Student: The target is the FKBP-type PPIase domain of trigger factor from Syntrophotalea carbinolica.

Target sequence: GDIAVIDFEGFVDGEAFAGGKAEGHELELGSNSFIPGFEDQVVGMECGQDKDIEVAFPEDYGNEELAGKPAVFKVRLNQIKERVLP

Starting binder: GPPPFTESDLIAAYMQFLFQSREKQEEILERLFERIIEQGLMTEKEAEKFLKEYEEMENPDLEEEDELFEKIREIVKERMKQQ

Folding the sequences together gives this model.
């Protein structure tokens, strides 16, 4: 699929967490190589758009303080790189 | 040959890892290390040591998980510069 070039910053309980931020990250749409449910929310964004994307820790997460808890990612779509098909 | 490993691959693996059950997290780490080893960026011994370190963690918080991945990232990035 196409490559979405995004900036993102993740928050839990309103606080940014270490390792949850990136700029210029290249996300291949349809790869299922990222956070579950994240790619589906990037589909349909326009270049230059900001969007809050919500995901959740699974209910059976090892850390009880995080289990089932939502995380919000502030995402900016910078560019779509189209894959060249023959 | 396997596709070249990139910094985006490390970021993606970590993000995927963070939001999975413990069992899935172990699977993600194993697959990540397989790719890293195939690219000549880490030895099997080093990868086994990280897997053991992870397995010995009891209910790590986000900071502890980030610290583990920072160690992995540092090794990989340094080895990429040497290639």
């Amino acid at each position: 699929g196409d490559i979405a070039v995004i900036d993102f910053e993740g928050f839990v309980d309103g606080e940014a967490f270490a390792g949850g931020k990136a700029e210029g990250h290249e996300l291949e749409l349809g790869s299922n190589s990222f956070i579950p449910g994240f790619e589906d929310q990037v589909v349909g964004m326009e270049c230059g758009q900001d969007k809050d994307i919500e995901v959740a820790f699974p209910e059976d997460y090892g850390n009880e303080e995080l289990a089932g808890k939502p995380a919000v990612f502030k995402v900016r779509l910078n560019q779509i790189k189209e894959r060249v098909l023959p | 040959g396997p596709p070249p490993f990139t910094e985006s691959d490390l970021i993606a693996a970590y993000m995927q890892f963070l939001f999975q059950s413990r069992e899935k997290q172990e699977e993600i780490l194993e697959r990540l290390f397989e790719r890293i080893i195939e690219q000549g960026l880490m030895t099997e011994k080093e990868a086994e040591k990280f897997l053991k370190e992870y397995e010995e963690m009891e209910n790590p918080d986000l900071e502890e998980e980030d610290e583990l991945f920072e160690k992995i990232r540092e090794i990989v990035k340094e080895r990429m510069k040497q290639q």

Tutor: Every structure and binding outcome here is a computed prediction, with no measurement behind it.

Student: What do L18F and Q20D do to the starting binder?

Tutor: They make it a much poorer predicted binder. On helix 1, F18 keeps the backbone hydrogen bond to target Y61 and adds contact with target F17 and F57. Loop position 20 only grazes the target before and after. These contacts don't explain the drop.

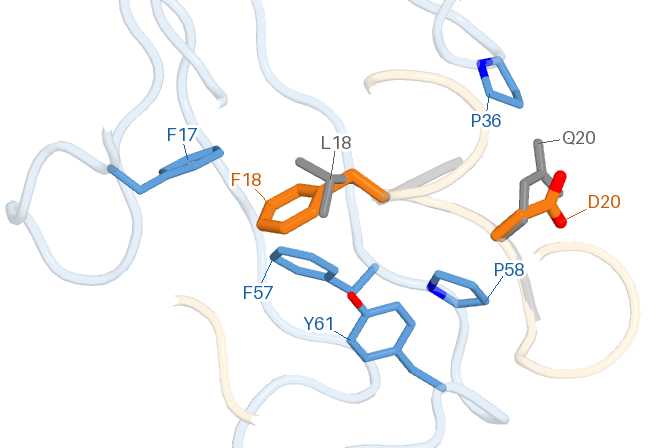
L18F and Q20D near target F17, F57 and Y61, with old side chains gray, new ones orange and target residues blue. Only one of the repeated predictions is pictured each time, with dashes for its possible hydrogen bonds; a bond that most other predictions lack is treated as absent in the text.

Student: What about M15D with S21K?

Tutor: That variant comes out far behind the start in the prediction. Binder M15, on helix 1, nestles among target F8, F34, I35 and F73. Aspartate instead hydrogen-bonds to target H25 and S33 in a changed pose, while loop residue K21 meets target D60 and Y61. A charge probably suits that hydrophobic cluster badly.

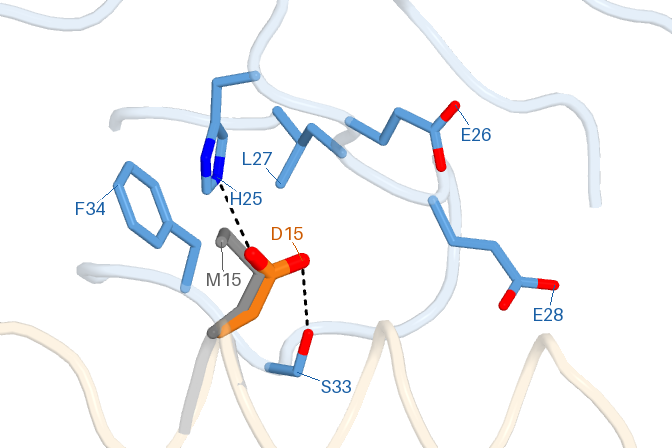
M15D near target H25, S33 and F34, with the old binder laid onto the new pose.

Student: And N59D with L62Y?

Tutor: Predicted binding is much poorer. Binder L62, on helix 4, touches target F17, F57 and L66, whereas tyrosine loses F57. Loop position 59 still meets target G62, but hydrogen bonds to target E26 and N63 disappear elsewhere. The larger ring may fit badly, though the new charge could also matter.

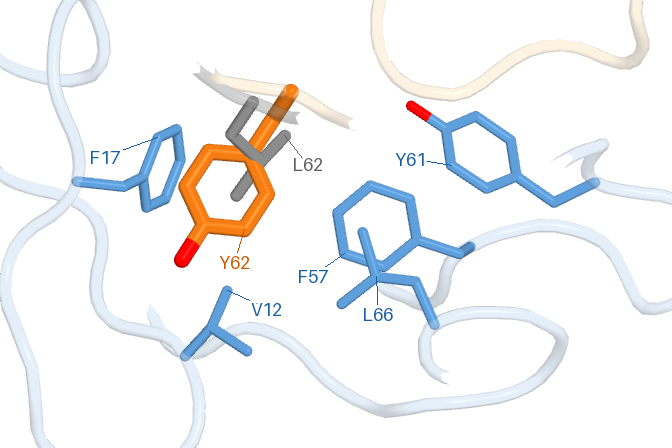
L62Y beside target F17, F57 and L66.

Student: How do M15W and N59S fare?

Tutor: They fall behind the start in the prediction. Tryptophan keeps target F8, F34 and I35 but trades F73 for G20, and binder I11 loses target F8 and A22. S59 gains a backbone hydrogen bond to target N63. Possibly the bulky indole seats helix 1 less well than flexible methionine.

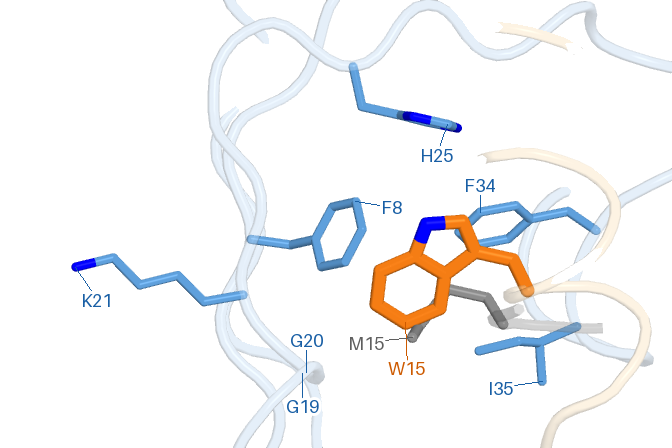
M15W among target F8, G20, F34 and I35.

Student: What happens with A12L and D66F?

Tutor: This is a poorer predicted binder. Position 12 on helix 1 touches target F34 either way, and position 66 on helix 4 adds target G19 to its contact with A18. Hydrogen bonds shift, with binder S8 losing its bond to target E26, but no clear cause emerges.

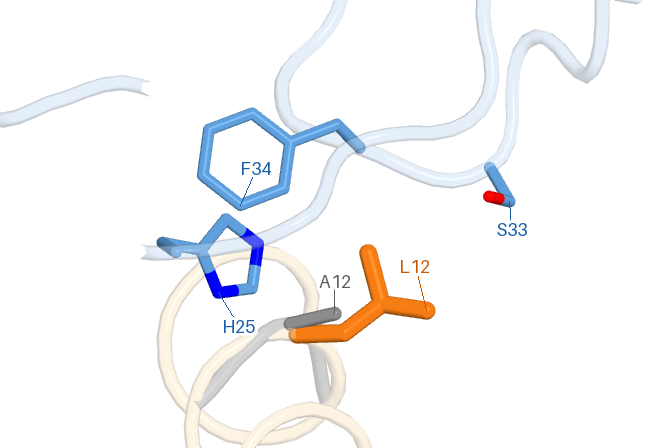
A12L beside target H25, S33 and F34.

Student: And P60N with I75V?

Tutor: The prediction puts it behind the start. N60 keeps the loop's backbone bond to target N63 and adds contact with Y61 and G62, while position 75 on helix 4 makes no steady contact. Proline's rigidity may help shape the loop, though the pair doesn't isolate that.

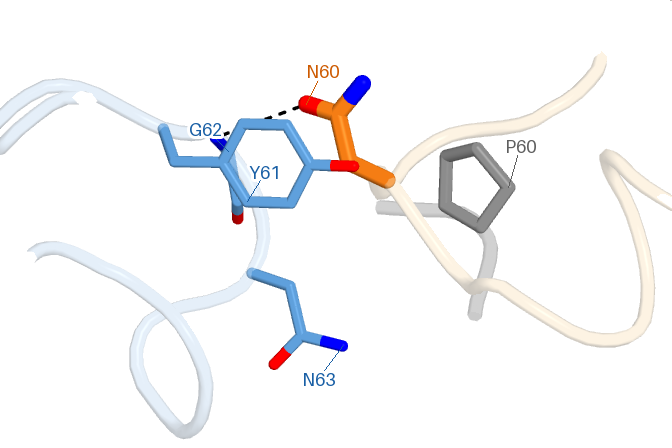
P60N alongside target Y61, G62 and N63.

Student: What about M15D, F19M, Q20Y and L62I together?

Tutor: They give a far poorer predicted binder, with no reliable placement on the target. In the start, binder F19 on helix 1 lies among target I35, V55, A56, F57, A71 and F73. Removing that ring while putting a charge at 15 plausibly undermines the hydrophobic core of the interface.

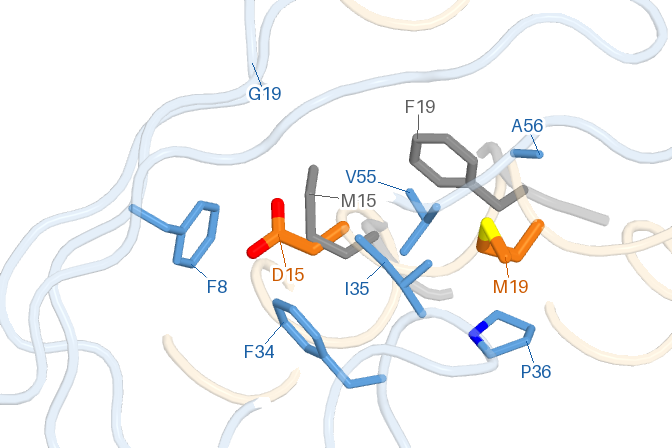
F19M and M15D laid onto the earlier pose, near target F8, F34, I35 and V55.

Student: How does L18F do alongside N59D?

Tutor: It lands far behind the start in the prediction. F18 again reaches target F17 and F57, but binder L62 loses F57, and D59 only skims target G62 and N63. Both substitutions have now appeared in different losing pairs, so either could be costly.

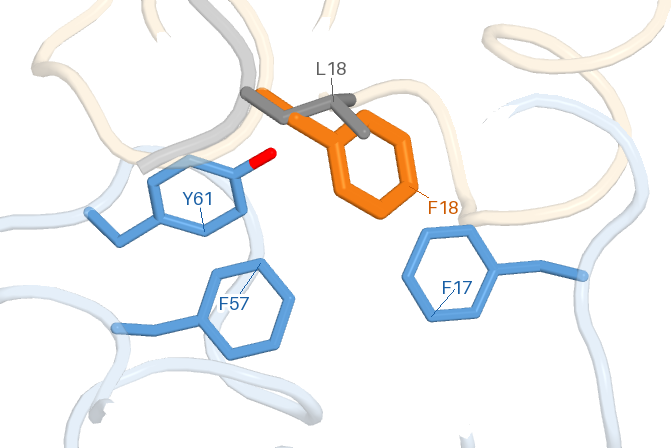
L18F near target F17, F57 and Y61.

Student: And S8N with D66A?

Tutor: Predicted binding is about unchanged, so the start remains the running best. On helix 1, N8 keeps serine's hydrogen bond to the target E26 backbone and adds one to H25, while binder A12 loses target F34. A66 still touches target A18, suggesting the aspartate is dispensable.

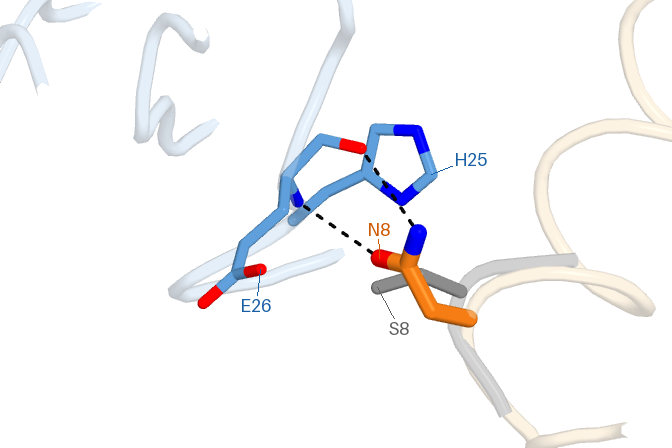
S8N beside target H25 and E26.

Student: What do D61E and L62Q do?

Tutor: They leave a much poorer predicted binder. Loop position 61 stays at the fringe of target N63. Q62 gives up leucine's contacts with target F17, F57 and L66 for a hydrogen bond to the A18 backbone. A polar amide is probably a poor match for that greasy patch.

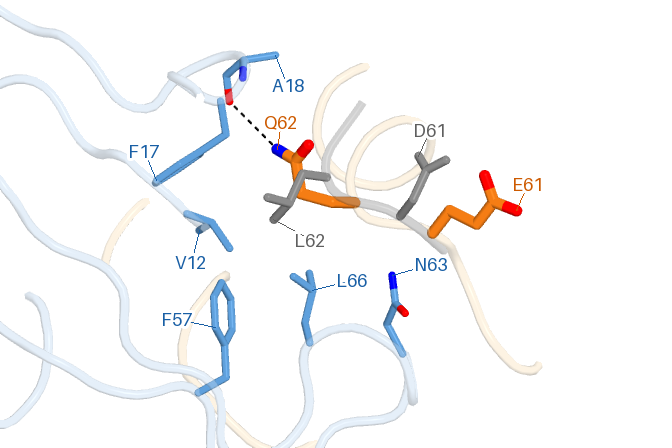
L62Q and D61E near target F17, A18, F57, N63 and L66.

Student: What about S8N with Q16R?

Tutor: This variant comes out ahead in the prediction and becomes the running best. N8 again bonds to target H25 and E26. On helix 1, R16 still lies against target S33 and F34 but loses glutamine's bond to the N32 backbone. Since S8N with D66A is neutral, Q16R may contribute, though the contacts don't show how.

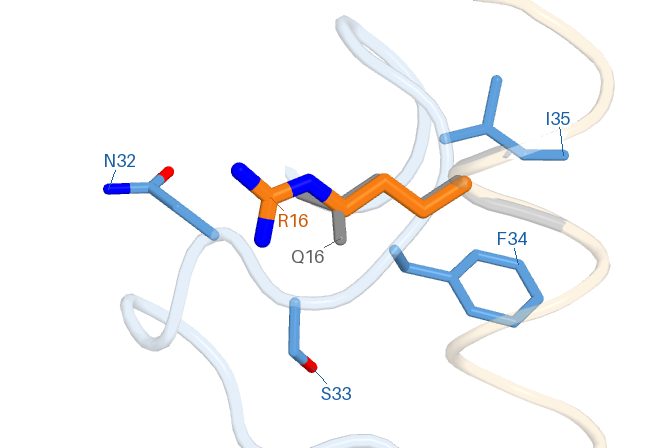
Q16R beside target N32, S33 and F34.

Student: Building on that, what do R22P and E26L do?

Tutor: They make a better predicted binder, and both are carried forward. Neither of these helix 2 positions has a steady contact beforehand. P22 now rests against target Y61, while binder L26 still has none. Proline may offer the ring a nonpolar surface or steady the start of the helix, but its share is unknown.

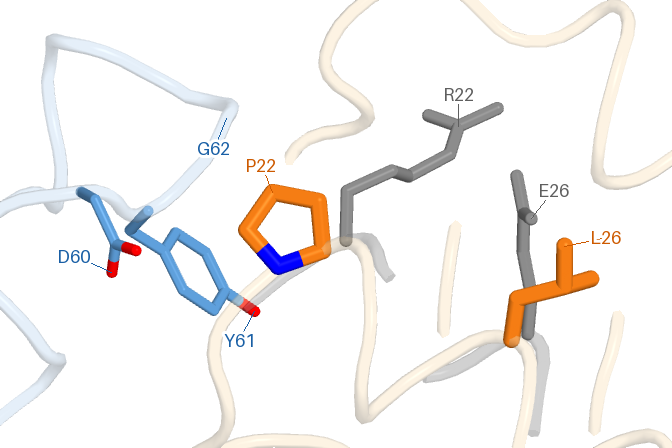
R22P and E26L, shown with target D60, Y61 and G62.

Student: And R16L, K45E, D61S and E65Q?

Tutor: Together they move ahead in the prediction, giving a new running best. L16 keeps contact with target S33 and F34, where a nonpolar side chain may suit the ring. Q65 on helix 4 hydrogen-bonds to target Y61, which E65 only brushes in the preceding design. E45 has no steady contact, and S61 stays peripheral. Elsewhere, binder L18 gains target F17 and F57 as binder L62 loses F57 and L66. No single substitution can take the credit.

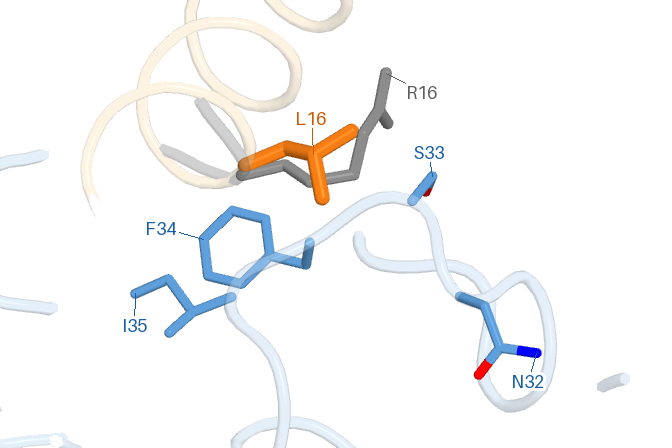
R16L next to target S33, F34 and I35.

Student: How about Y14F, L16R, I36L and Q65E?

Tutor: That set is a far poorer predicted binder than the running best. Binder positions 14, 16 and 65 keep their respective target partners, G19, S33 with F34, and Y61, and position 36 has none. However, binder I11 loses target F8, and binder N59 loses its backbone bond to target N63. Restoring the charges at 16 and 65 may hurt, but the other substitutions confound that.

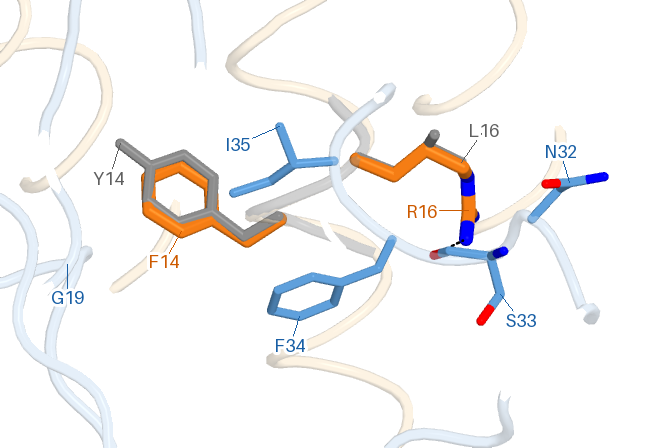
L16R and Y14F near target G19, S33 and F34.

Student: What comes of M15F, L18W, N59I and D66E?

Tutor: The variant drops far behind in the prediction, and its docking is too uncertain to assign contacts. In the running best, M15 and L18 already fit against target aromatics, including F34 and F57, so larger, rigid rings might crowd the site.

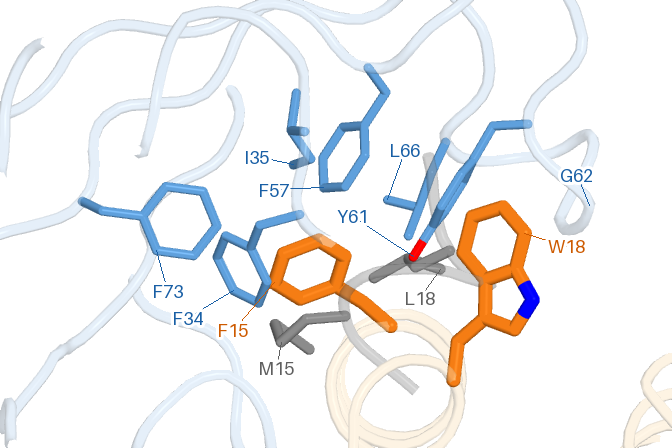
M15F and L18W, shown with target F34, I35, F57, Y61 and F73.

Student: And A12N, S61H, Q65F and D66W?

Tutor: The prediction is roughly level, and the running best stays. N12 trades target F34 for S33 and a hydrogen bond to H25, while H61 remains marginal. F65 and W66 replace hydrogen bonds with packing, against target Y61 and against A18 and G19 respectively. Binder I11 loses target F8 and A22, so gains and losses may cancel.

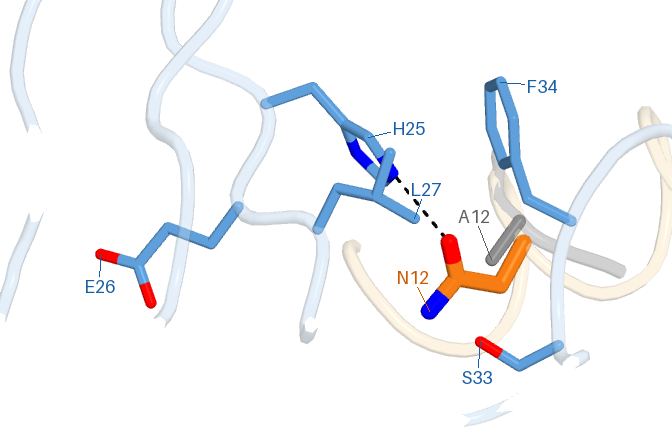
A12N near target H25, S33 and F34.

Student: What about N8S, A12L, L18M and F19I?

Tutor: Predicted binding is far poorer, and no trustworthy pose emerges. Short, branched isoleucine may fail to fill F19's pocket around target I35, V55, F57 and F73, though the accompanying substitutions also alter interface residues.

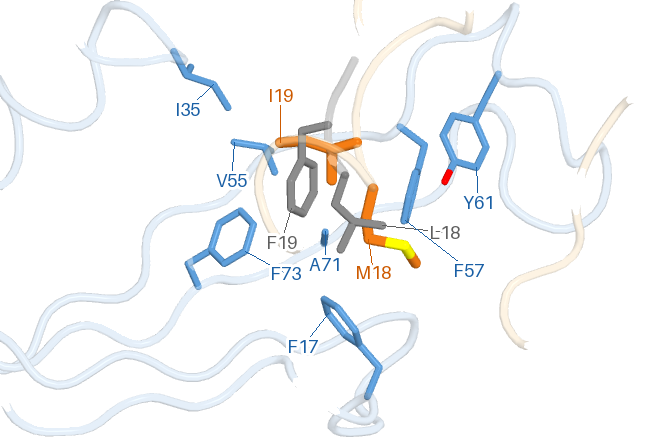
F19I and L18M, shown with target F17, I35, V55, F57 and F73.

Student: Which design is best overall?

Tutor: The one carrying S8N, Q16L, R22P, E26L, K45E, D61S and E65Q. It is a far better predicted binder than the start, with a confidently modelled interface.

Final binder: GPPPFTENDLIAAYMLFLFQSPEKQLEILERLFERIIEQGLMTEEEAEKFLKEYEEMENPSLEEQDELFEKIREIVKERMKQQ

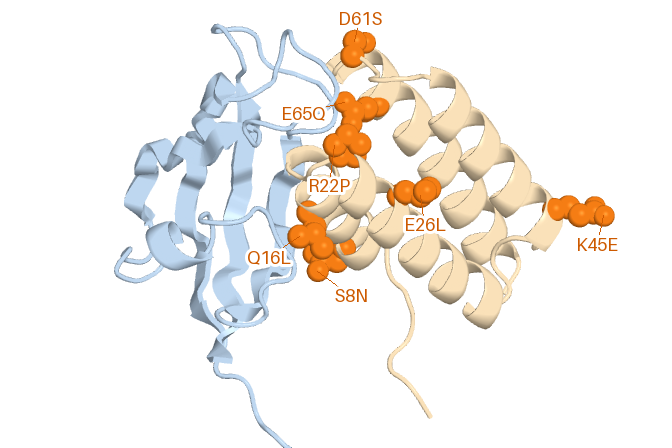
The final complex, with the target pale blue, the binder pale orange and side chains that differ from the start as orange spheres.

Student: So what does this target want from a binder?

Tutor: The predictions favor a hydrophobic face on helix 1. That means I11 against target F8, A22 and H25, flexible M15 among target F8, F34, I35 and F73, moderately sized L18 by target F17 and F57, and aromatic F19 in the neighboring pocket. From helix 4, L62 covers target V12 and F17.

Around that core, they favor a combination of N8 bonding to target H25 and E26, leucine at 16 by target F34, proline at 22, and neutral Q65 bonding to target Y61. Binder N59 and P60 hold target N63 through their backbones, while positions 61 and 66 look more tolerant.

They disfavor variants with a charge at 15, bulky rings at 15 or 18, leucine at 12, aspartate at 59, or replacements for F19 or L62. Because the substitutions always come in groups, each of these preferences is an inference.